# Changes to a nanobody against 4a-hydroxytetrahydrobiopterin dehydratase

The target, bacterial 4a-hydroxytetrahydrobiopterin dehydratase: MEDKTPLNEEEVAQALRTLPGWRVEGKELCKDYRFENFQQINRFLPRLAATIVEQNHHPDFVFAPGEKRLSIRTTTHSTGGLTQADLDLARALEREARS

The starting nanobody, numbered sequentially along its chain: QVQLQESGGGLVQAGGSLRLSCAASGTDFIVYFNGWYRQAPGKERELVASILSDGSTKYADSVKGRFTISRDNAKNTVYLQMNSLKPEDTAVYYCAVFALLRGPVLRLPFYWGQGTQVTVSS

Folding the sequences together gives this model.
Amino acid sequence: MEDKTPLNEEEVAQALRTLPGWRVEGKELCKDYRFENFQQINRFLPRLAATIVEQNHHPDFVFAPGEKRLSIRTTTHSTGGLTQADLDLARALEREARS
Amino acid sequence: QVQLQESGGGLVQAGGSLRLSCAASGTDFIVYFNGWYRQAPGKERELVASILSDGSTKYADSVKGRFTISRDNAKNTVYLQMNSLKPEDTAVYYCAVFALLRGPVLRLPFYWGQGTQVTVSS
């Protein structure tokens, strides 16, 4: 399998225009999701899991139940930066968040 | 912590059937995703079947029509019914869960079982 080249700054900046709430922190693409109640959480987390499996790309994330906040970070460890796989994951997560 | 125990593996003739079970135990957890994966020697682990908390299921093309995933919520157990088994189905089968544990801060990785061997002889 051929490794993907990390995206340059221009490519990332362009992609972020269509990814509301996503940002770059160092070499990671990040977003915080905040929920009003557990019904929203119970709807989102199973779809998050399914999306990770479908994309075969596993982010790092932390869930703070008291704040009802999910912090997601994604990067391509083998390249040390962001690749199309990170962007594809973020786009897929945004599709699930809207549905 | 969630602990997973697979069972039901073994040796079976081609065309036969096995039923795998995956019992989840631990304190205060909510399961959002259950999956069965398999790994043959020298190959990457692959998803075989999955079931979401809403009951929706997905299957790998290679097992569709032959395998059925189901969940018994009262027993906190997920099953994989494997029919019409082929030598190509020989692998270690792992159950996986995506679950939320009660606590102040959680990392939400998938939890994995230790695996159960399935061997299908020709």
């Amino acid at each position: 399998m051929e490794d993907k080249t990390p995206l340059n700054e221009e490519e990332v900046a362009q992609a972020l225009r269509t990814l509301p709430g996503w940002r770059v922190e160092g070499k990671e693409l990040c977003k915080d999701y905040r929920f009003e109640n557990f019904q929203q959480i119970n709807r989102f987390l199973p779809r998050l899991a399914a999306t990770i499996v479908e994309q075969n790309h596993h982010p790092d994330f932390v869930f703070a139940p008291g704040e009802k906040r999910l912090s997601i970070r994604t990067t391509t460890h083998s390249t040390g930066g962001l690749t199309q796989a990170d962007l594809d994951l973020a786009r897929a997560l945004e599709r699930e968040a809207r549905s | 912590q969630v602990q997973l125990q697979e069972s039901g593996g073994g040796l079976v003739q081609a065309g036969g059937s096995l039923r795998l079970s995956c019992a989840a135990s631990g304190t205060d957890f909510i399961v959002y995703f259950n999956g069965w994966y398999r790994q043959a020697p020298g190959k990457e682990r692959e998803l075989v079947a999955s079931i979401l908390s809403d009951g929706s299921t997905k299957y790998a093309d290679s097992v569709k029509g032959r395998f059925t995933i189901s969940r018994d919520n009262a027993k906190n157990t997920v099953y994989l019914q494997m029919n019409s088994l082929k030598p190509e189905d020989t692998a270690v089968y792992y159950c996986a869960v995506f679950a939320l544990l009660r606590g102040p801060v959680l990392r939400l990785p998938f939890y994995w079982g230790q695996g159960t061997q399935v061997t299908v002889s020709s």

All structures and outcomes here are computed predictions, and none has been checked by experiment.

## Alanine in place of Phe33

With alanine in place of Phe33 in CDR1, the candidate ranks worse than the starting design. Phenylalanine rests against Ala49 and Val53 on a target helix, and alanine's methyl group is probably too short to cover them. The candidate has no reliable docked structure, so the starting design remains the current lead.

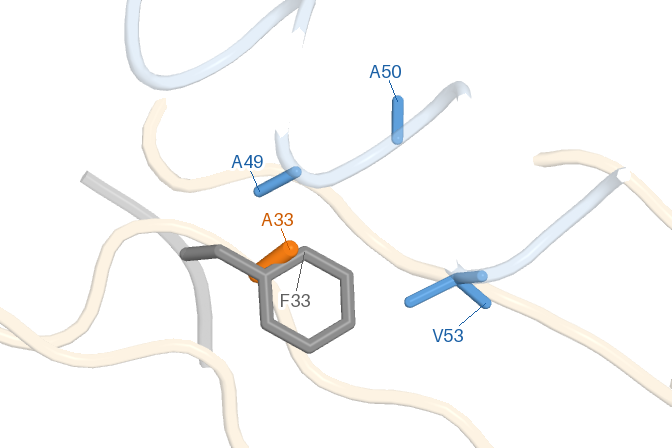
Alanine in place of Phe33 near target Ala49, Ala50 and Val53, with the old side chain gray, the new one orange and target residues blue. Here and below, any dashes link polar atoms that lie close in one sampled model; a bond that most other predictions lack is treated as absent in the text.

## Glycine in place of Val105, aspartate in place of Pro109

Two CDR3 changes, glycine in place of Val105 and aspartate in place of Pro109, put this candidate far ahead in the prediction. Val105 only grazes target Val62 and Phe63, and Pro109 has no lasting contact. Neither replacement holds on to the target.

The gains appear elsewhere: binder Phe33 reaches target Ala50, binder Phe98 reaches target Leu48, and binder Leu106 meets target Pro65. Removing a branched side chain and a rigid proline may let the loop settle better, though neither change can be credited alone. Both carry forward in the new lead.

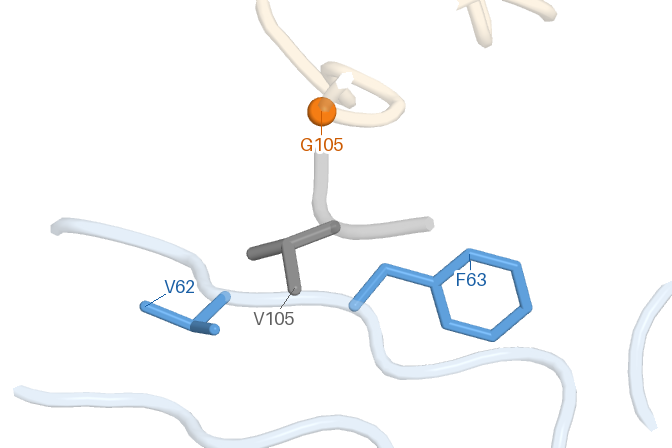
Glycine in place of Val105, with target Val62 and Phe63.

## Threonine in place of Tyr32, arginine in place of Phe98

Threonine in place of Tyr32 and arginine in place of Phe98 give a candidate that ranks far worse, with no dependable binding geometry. In the current lead, Tyr32 hydrogen-bonds to target Asn42 and lies against Leu45 and Pro46. The nanobody's Phe98, in CDR3, sits among target Leu45, Leu48, Ala49 and Phe61. Threonine has much less reach than tyrosine, and arginine brings charge to a hydrophobic patch. Either could explain the loss, and both are dropped.

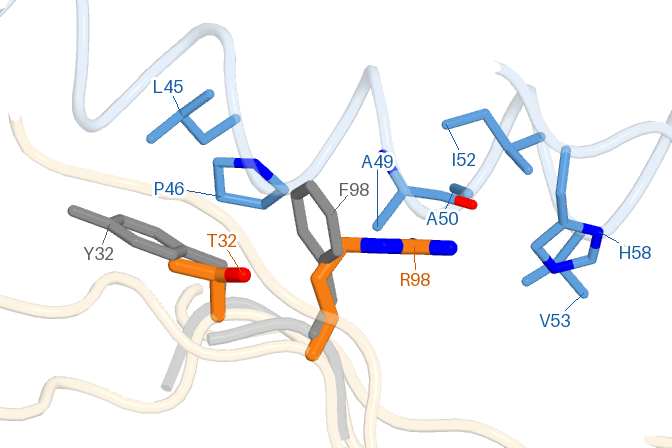
Arginine in place of Phe98 and threonine in place of Tyr32, overlaid on the earlier design's pose near target Leu45, Pro46, Ala49 and Val53.

## Leucine in place of Phe98, histidine in place of Phe110

This candidate has leucine in place of Phe98 and histidine in place of Phe110, and is predicted to bind far more weakly. Its placement on the target is uncertain. The lead's Phe110, also in CDR3, covers target Ala49, Ile52, Val53 and His58, next to the patch under Phe98. Both replacements are smaller and histidine is more polar, so the pair probably covers this largely nonpolar surface poorly. Neither is kept.

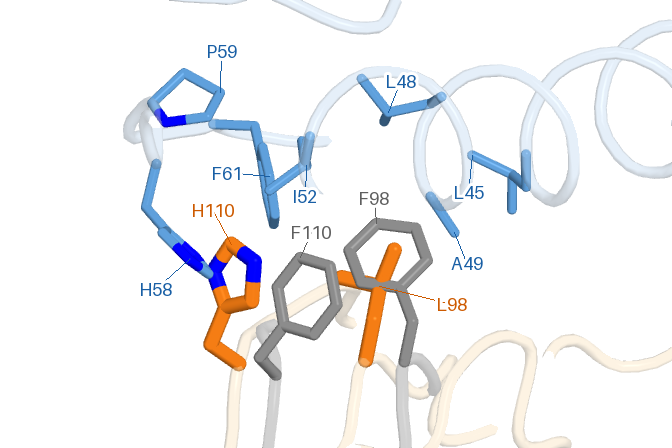
Histidine in place of Phe110 and leucine in place of Phe98, with target Leu45, Leu48, Ala49, Ile52, His58 and Phe61.

## Tryptophan in place of Phe110

Tryptophan in place of Phe110 ranks about the same as the current lead. The larger ring keeps target Ala49, Ile52 and Val53 and exchanges His58 for Phe61. The site appears to have room for it, but the exchange brings no clear benefit in this candidate, and phenylalanine stays.

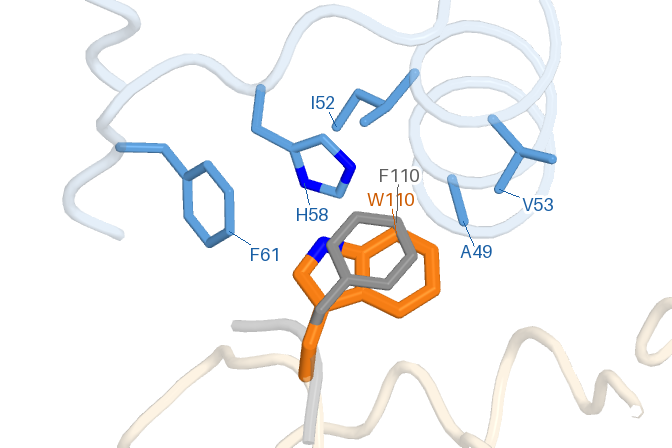
Tryptophan in place of Phe110, with target Ala49, Ile52, Val53, His58 and Phe61.

## Methionine in place of Phe110

The candidate with methionine in place of Phe110 comes out far behind in the prediction. Methionine only brushes target Ala49, Val53 and His58, and the contact with Ile52 disappears. Hydrophobicity alone seems insufficient here, since a thin, flexible chain offers less packing surface than a broad ring. The lead is unchanged.

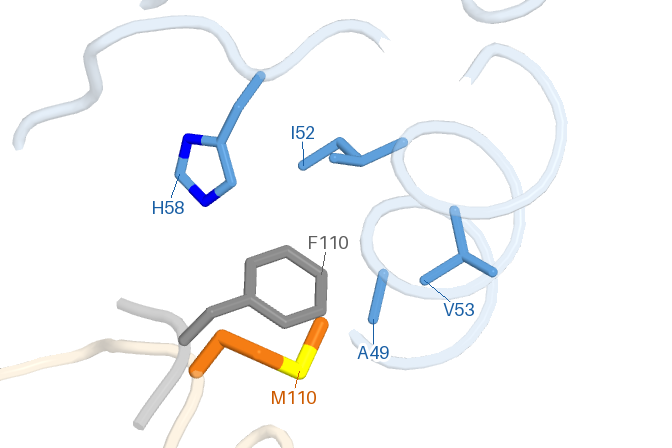
Methionine in place of Phe110, with target Ala49, Ile52, Val53 and His58.

## Leucine in place of Phe98

On its own, leucine in place of Phe98 ranks far worse and is set aside. The candidate cannot be placed on the target with confidence. Leucine is nonpolar but shorter, and probably cannot span target Leu45, Leu48, Ala49 and Phe61 as the ring does. This change could account for the earlier loss with histidine at binder position 110, leaving histidine's own effect unknown.

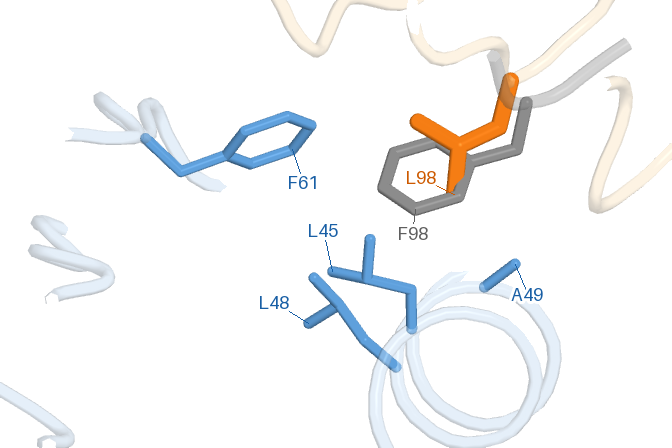
Leucine in place of Phe98, with target Leu45, Leu48, Ala49 and Phe61.

## Threonine in place of Leu52, glycine in place of Leu106

With threonine in place of Leu52 and glycine in place of Leu106, the candidate is predicted to bind more tightly. Threonine, in CDR2, retains leucine's contact with target Pro46, while glycine, in CDR3, gives up the contact with target Pro65. A salt bridge also appears between binder Lys58 and target Glu54.

A smaller CDR2 side chain or a more flexible CDR3 may allow the adjustment that brings these charges together, but the two effects cannot be separated. The candidate becomes the current lead with both changes.

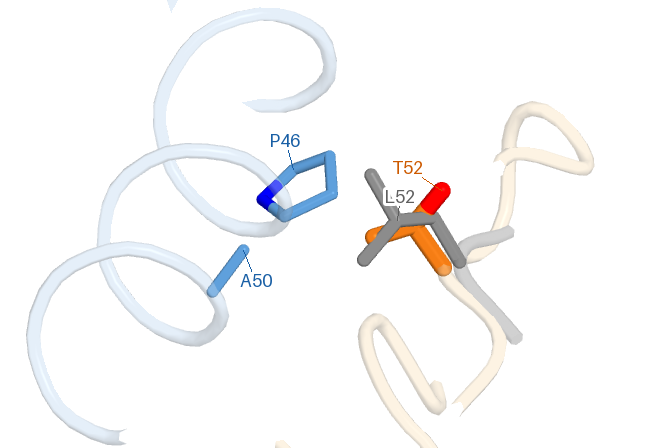
Threonine in place of Leu52, with target Pro46 and Ala50.

## Isoleucine in place of Phe110

Isoleucine in place of Phe110 leaves the candidate far behind in the prediction. It touches only target Phe61, abandoning Ala49, Ile52, Val53 and His58, and the nanobody shifts. Binder Tyr32 loses target Asn42, hydrogen bond included, and Pro46.

New contacts form from binder Tyr32, Phe33 and Arg45 to target Phe63, Pro46 and Val53, respectively, but do not compensate. As with methionine, the result suggests a need for a broad ring, which may help hold the whole nanobody in position. Phe110 stays.

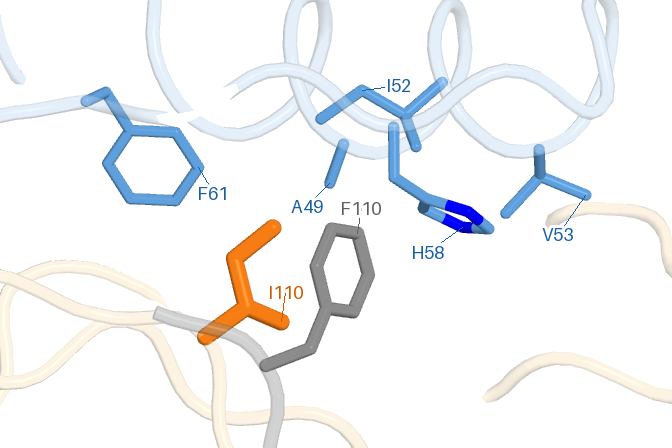
Isoleucine in place of Phe110, with target Ala49, Ile52, Val53, His58 and Phe61.

## Serine in place of Asp28, arginine in place of Gly105

The ranking is essentially unchanged with serine in place of Asp28 in CDR1 and arginine in place of Gly105 in CDR3. Neither position has a persistent target contact before or after, which probably explains why the shifts in size and charge matter so little. Neither change carries forward.

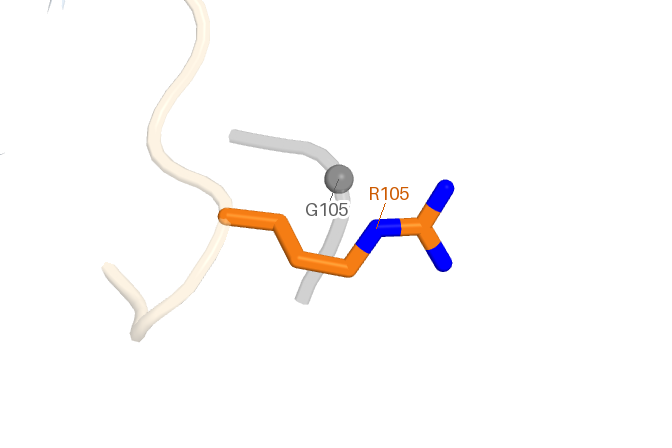
Arginine in place of Gly105, with no target residue close enough to be drawn.

## Leucine in place of Thr52, tyrosine in place of Phe110

A candidate with leucine in place of Thr52 and tyrosine in place of Phe110 ranks worse. Leucine touches target Pro46 just as threonine does. Tyrosine keeps target Ala49 and Ile52 and hydrogen-bonds to the Ala49 backbone, but loses Val53 and His58. Tyr37 of the binder picks up target Val53.

Satisfying the hydroxyl may pull the ring away from its better packing position, although the return to leucine could also contribute. The current lead keeps Thr52 and Phe110.

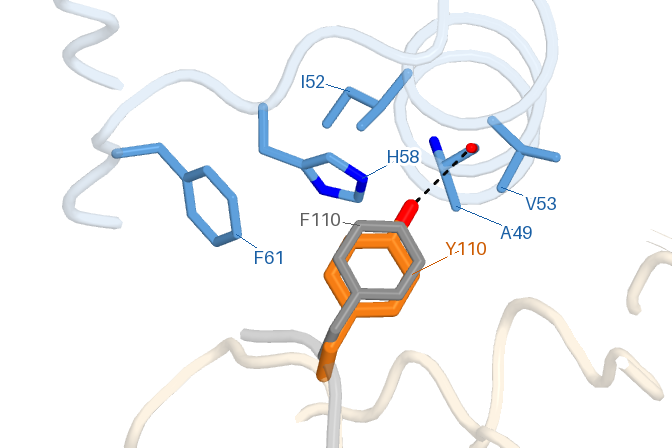
Tyrosine in place of Phe110, with target Ala49, Ile52, Val53, His58 and Phe61.

## Phenylalanine in place of Tyr32, tyrosine in place of Phe98

Phenylalanine in place of Tyr32, together with tyrosine in place of Phe98, is predicted to bind far more weakly. Without its hydroxyl, binder residue 32 keeps target Leu45 and Pro46 but loses Asn42. The new Tyr98 leaves target Leu45, Leu48 and Phe61, lying instead on Ala49, Ile52, Val53 and His58 and hydrogen-bonding to His58.

The nanobody moves, and its Leu47, Leu108 and Phe110 lose target Val53, Leu45 and Ala49, respectively. A new backbone hydrogen bond between binder Gly106 and target Phe63 does not make up for this. Tyr98 seems to intrude on Phe110's site, but the lost Asn42 bond may matter too. Both changes are discarded.

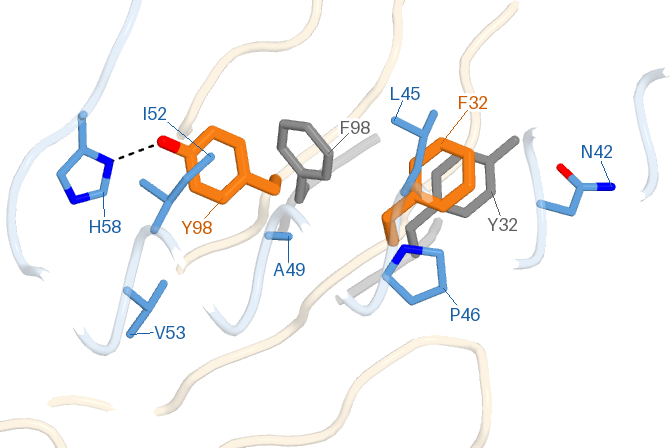
Tyrosine in place of Phe98 and phenylalanine in place of Tyr32, with target Asn42, Leu45, Pro46, Ala49, Ile52, Val53 and His58.

## Asparagine in place of Phe33, isoleucine in place of Leu108

With asparagine in place of Phe33 and isoleucine in place of Leu108, the candidate comes out level in the prediction. Asparagine keeps target Ala49 but loses Ala50 and Val53. Isoleucine, in CDR3, keeps target Leu45 and Phe63 and trades Phe61 for Leu70. Binder Ile30 gains target Phe38, and binder Phe110 gains target Phe61.

These gains may offset the losses. Despite the alanine result, binder position 33 does not appear to need a ring in every setting. The lead stays as it is.

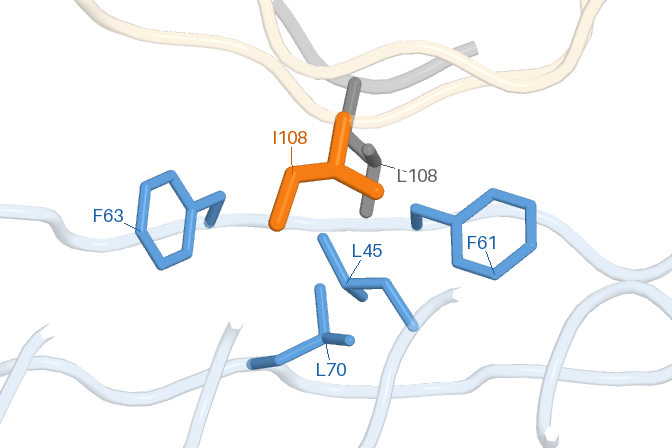
Isoleucine in place of Leu108, with target Leu45, Phe61, Phe63 and Leu70.

## Isoleucine in place of Leu100, phenylalanine in place of Leu108

Isoleucine in place of Leu100 and phenylalanine in place of Leu108, both in CDR3, rank far worse. Isoleucine still meets target Phe63, while phenylalanine keeps target Leu45, Phe61 and Phe63 and adds Leu70. These contacts do not explain the drop. Crowding by the ring or strain from isoleucine's branch near the backbone is possible, and neither change is retained.

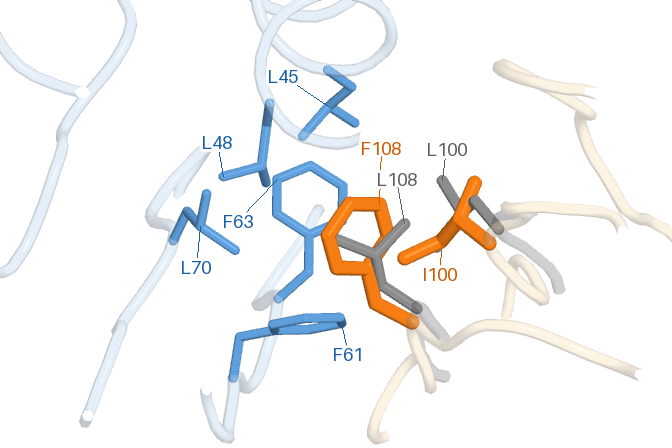
Phenylalanine in place of Leu108 and isoleucine in place of Leu100, with target Leu45, Leu48, Phe61, Phe63 and Leu70.

## Isoleucine in place of Phe98, tryptophan in place of Leu108

This candidate carries isoleucine in place of Phe98 and tryptophan in place of Leu108, and falls far behind in the prediction. Isoleucine retains only target Ala49. Tryptophan keeps target Leu45 and Phe61, leaves Phe63, and spreads onto Leu48, Ala49 and Leu70. Binder Phe110 loses target Ala49.

Tryptophan thus covers part of Phe98's former patch, but a ring supplied from another position apparently does not substitute for it. The share due to each change is unknown, and the current lead stands.

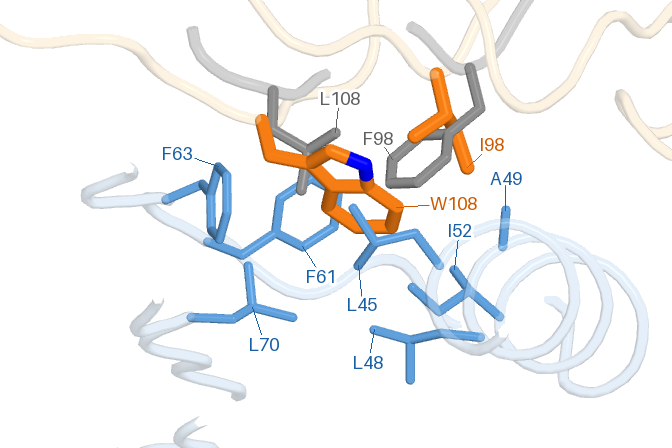
Tryptophan in place of Leu108 and isoleucine in place of Phe98, with target Leu45, Leu48, Ala49, Phe61, Phe63 and Leu70.

## Tryptophan in place of Phe110, with Thr52 and Gly106 present

Tryptophan in place of Phe110 ranks better against this lead and is adopted. It again covers target Ala49, Ile52 and Val53 and exchanges His58 for Phe61, bridging a helix and a strand. The same contacts gave no advantage earlier, so they do not explain the difference. The binder's Thr52 and Gly106 may let the larger ring sit more comfortably, which would make its value depend on the surrounding sequence.

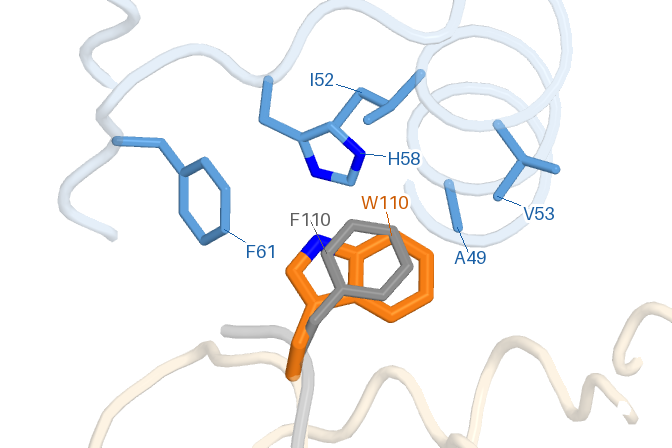
Tryptophan in place of Phe110, with target Ala49, Ile52, Val53, His58 and Phe61.

## The resulting design

The best design overall carries Thr52, Gly105, Gly106, Asp109 and Trp110. It ranks far better than the starting nanobody, and its interface is predicted with confidence.

Its sequence: QVQLQESGGGLVQAGGSLRLSCAASGTDFIVYFNGWYRQAPGKERELVASITSDGSTKYADSVKGRFTISRDNAKNTVYLQMNSLKPEDTAVYYCAVFALLRGPGGRLDWYWGQGTQVTVSS

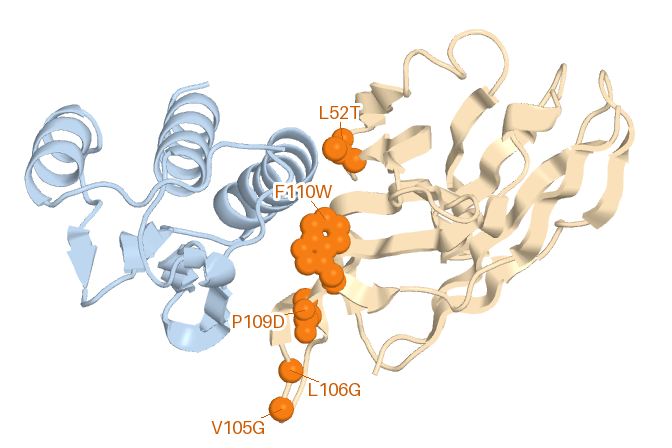
The whole final complex, with the target pale blue, the binder pale orange and side chains that differ from the start as orange spheres.

## What this target wants from a binder

The predictions favor close nonpolar packing on the target's helical residues Leu45, Leu48, Ala49, Ile52 and Val53 and strand residues Phe61 and Phe63. Binder positions 98 and 110 appear to carry this core. Position 98 does best with phenylalanine, and every candidate that replaces it ranks far worse. Position 110 suits a broad, largely nonpolar ring, with tryptophan matching or exceeding phenylalanine depending on the other residues.

Beside the core, the predictions favor leucines at binder positions 100 and 108, with isoleucine at 108 tolerated in one pairing. Binder Phe33 and framework Leu47 cover target Val53, and binder Thr52 meets target Pro46. The favored polar contacts join binder Tyr32 to target Asn42 and binder Lys58 to target Glu54. Binder Gly105, Gly106 and Asp109 come from improving pairs and may help through loop shape.

The predictions argue against leucine at binder position 98, methionine or isoleucine at 110, and alanine at 33. Tyrosine at 98 or 110 and aromatic rings at 108 are also suspect, though seen only in paired changes. An extra contact or hydrogen bond is not expected to help if it disturbs the packing of the two core rings.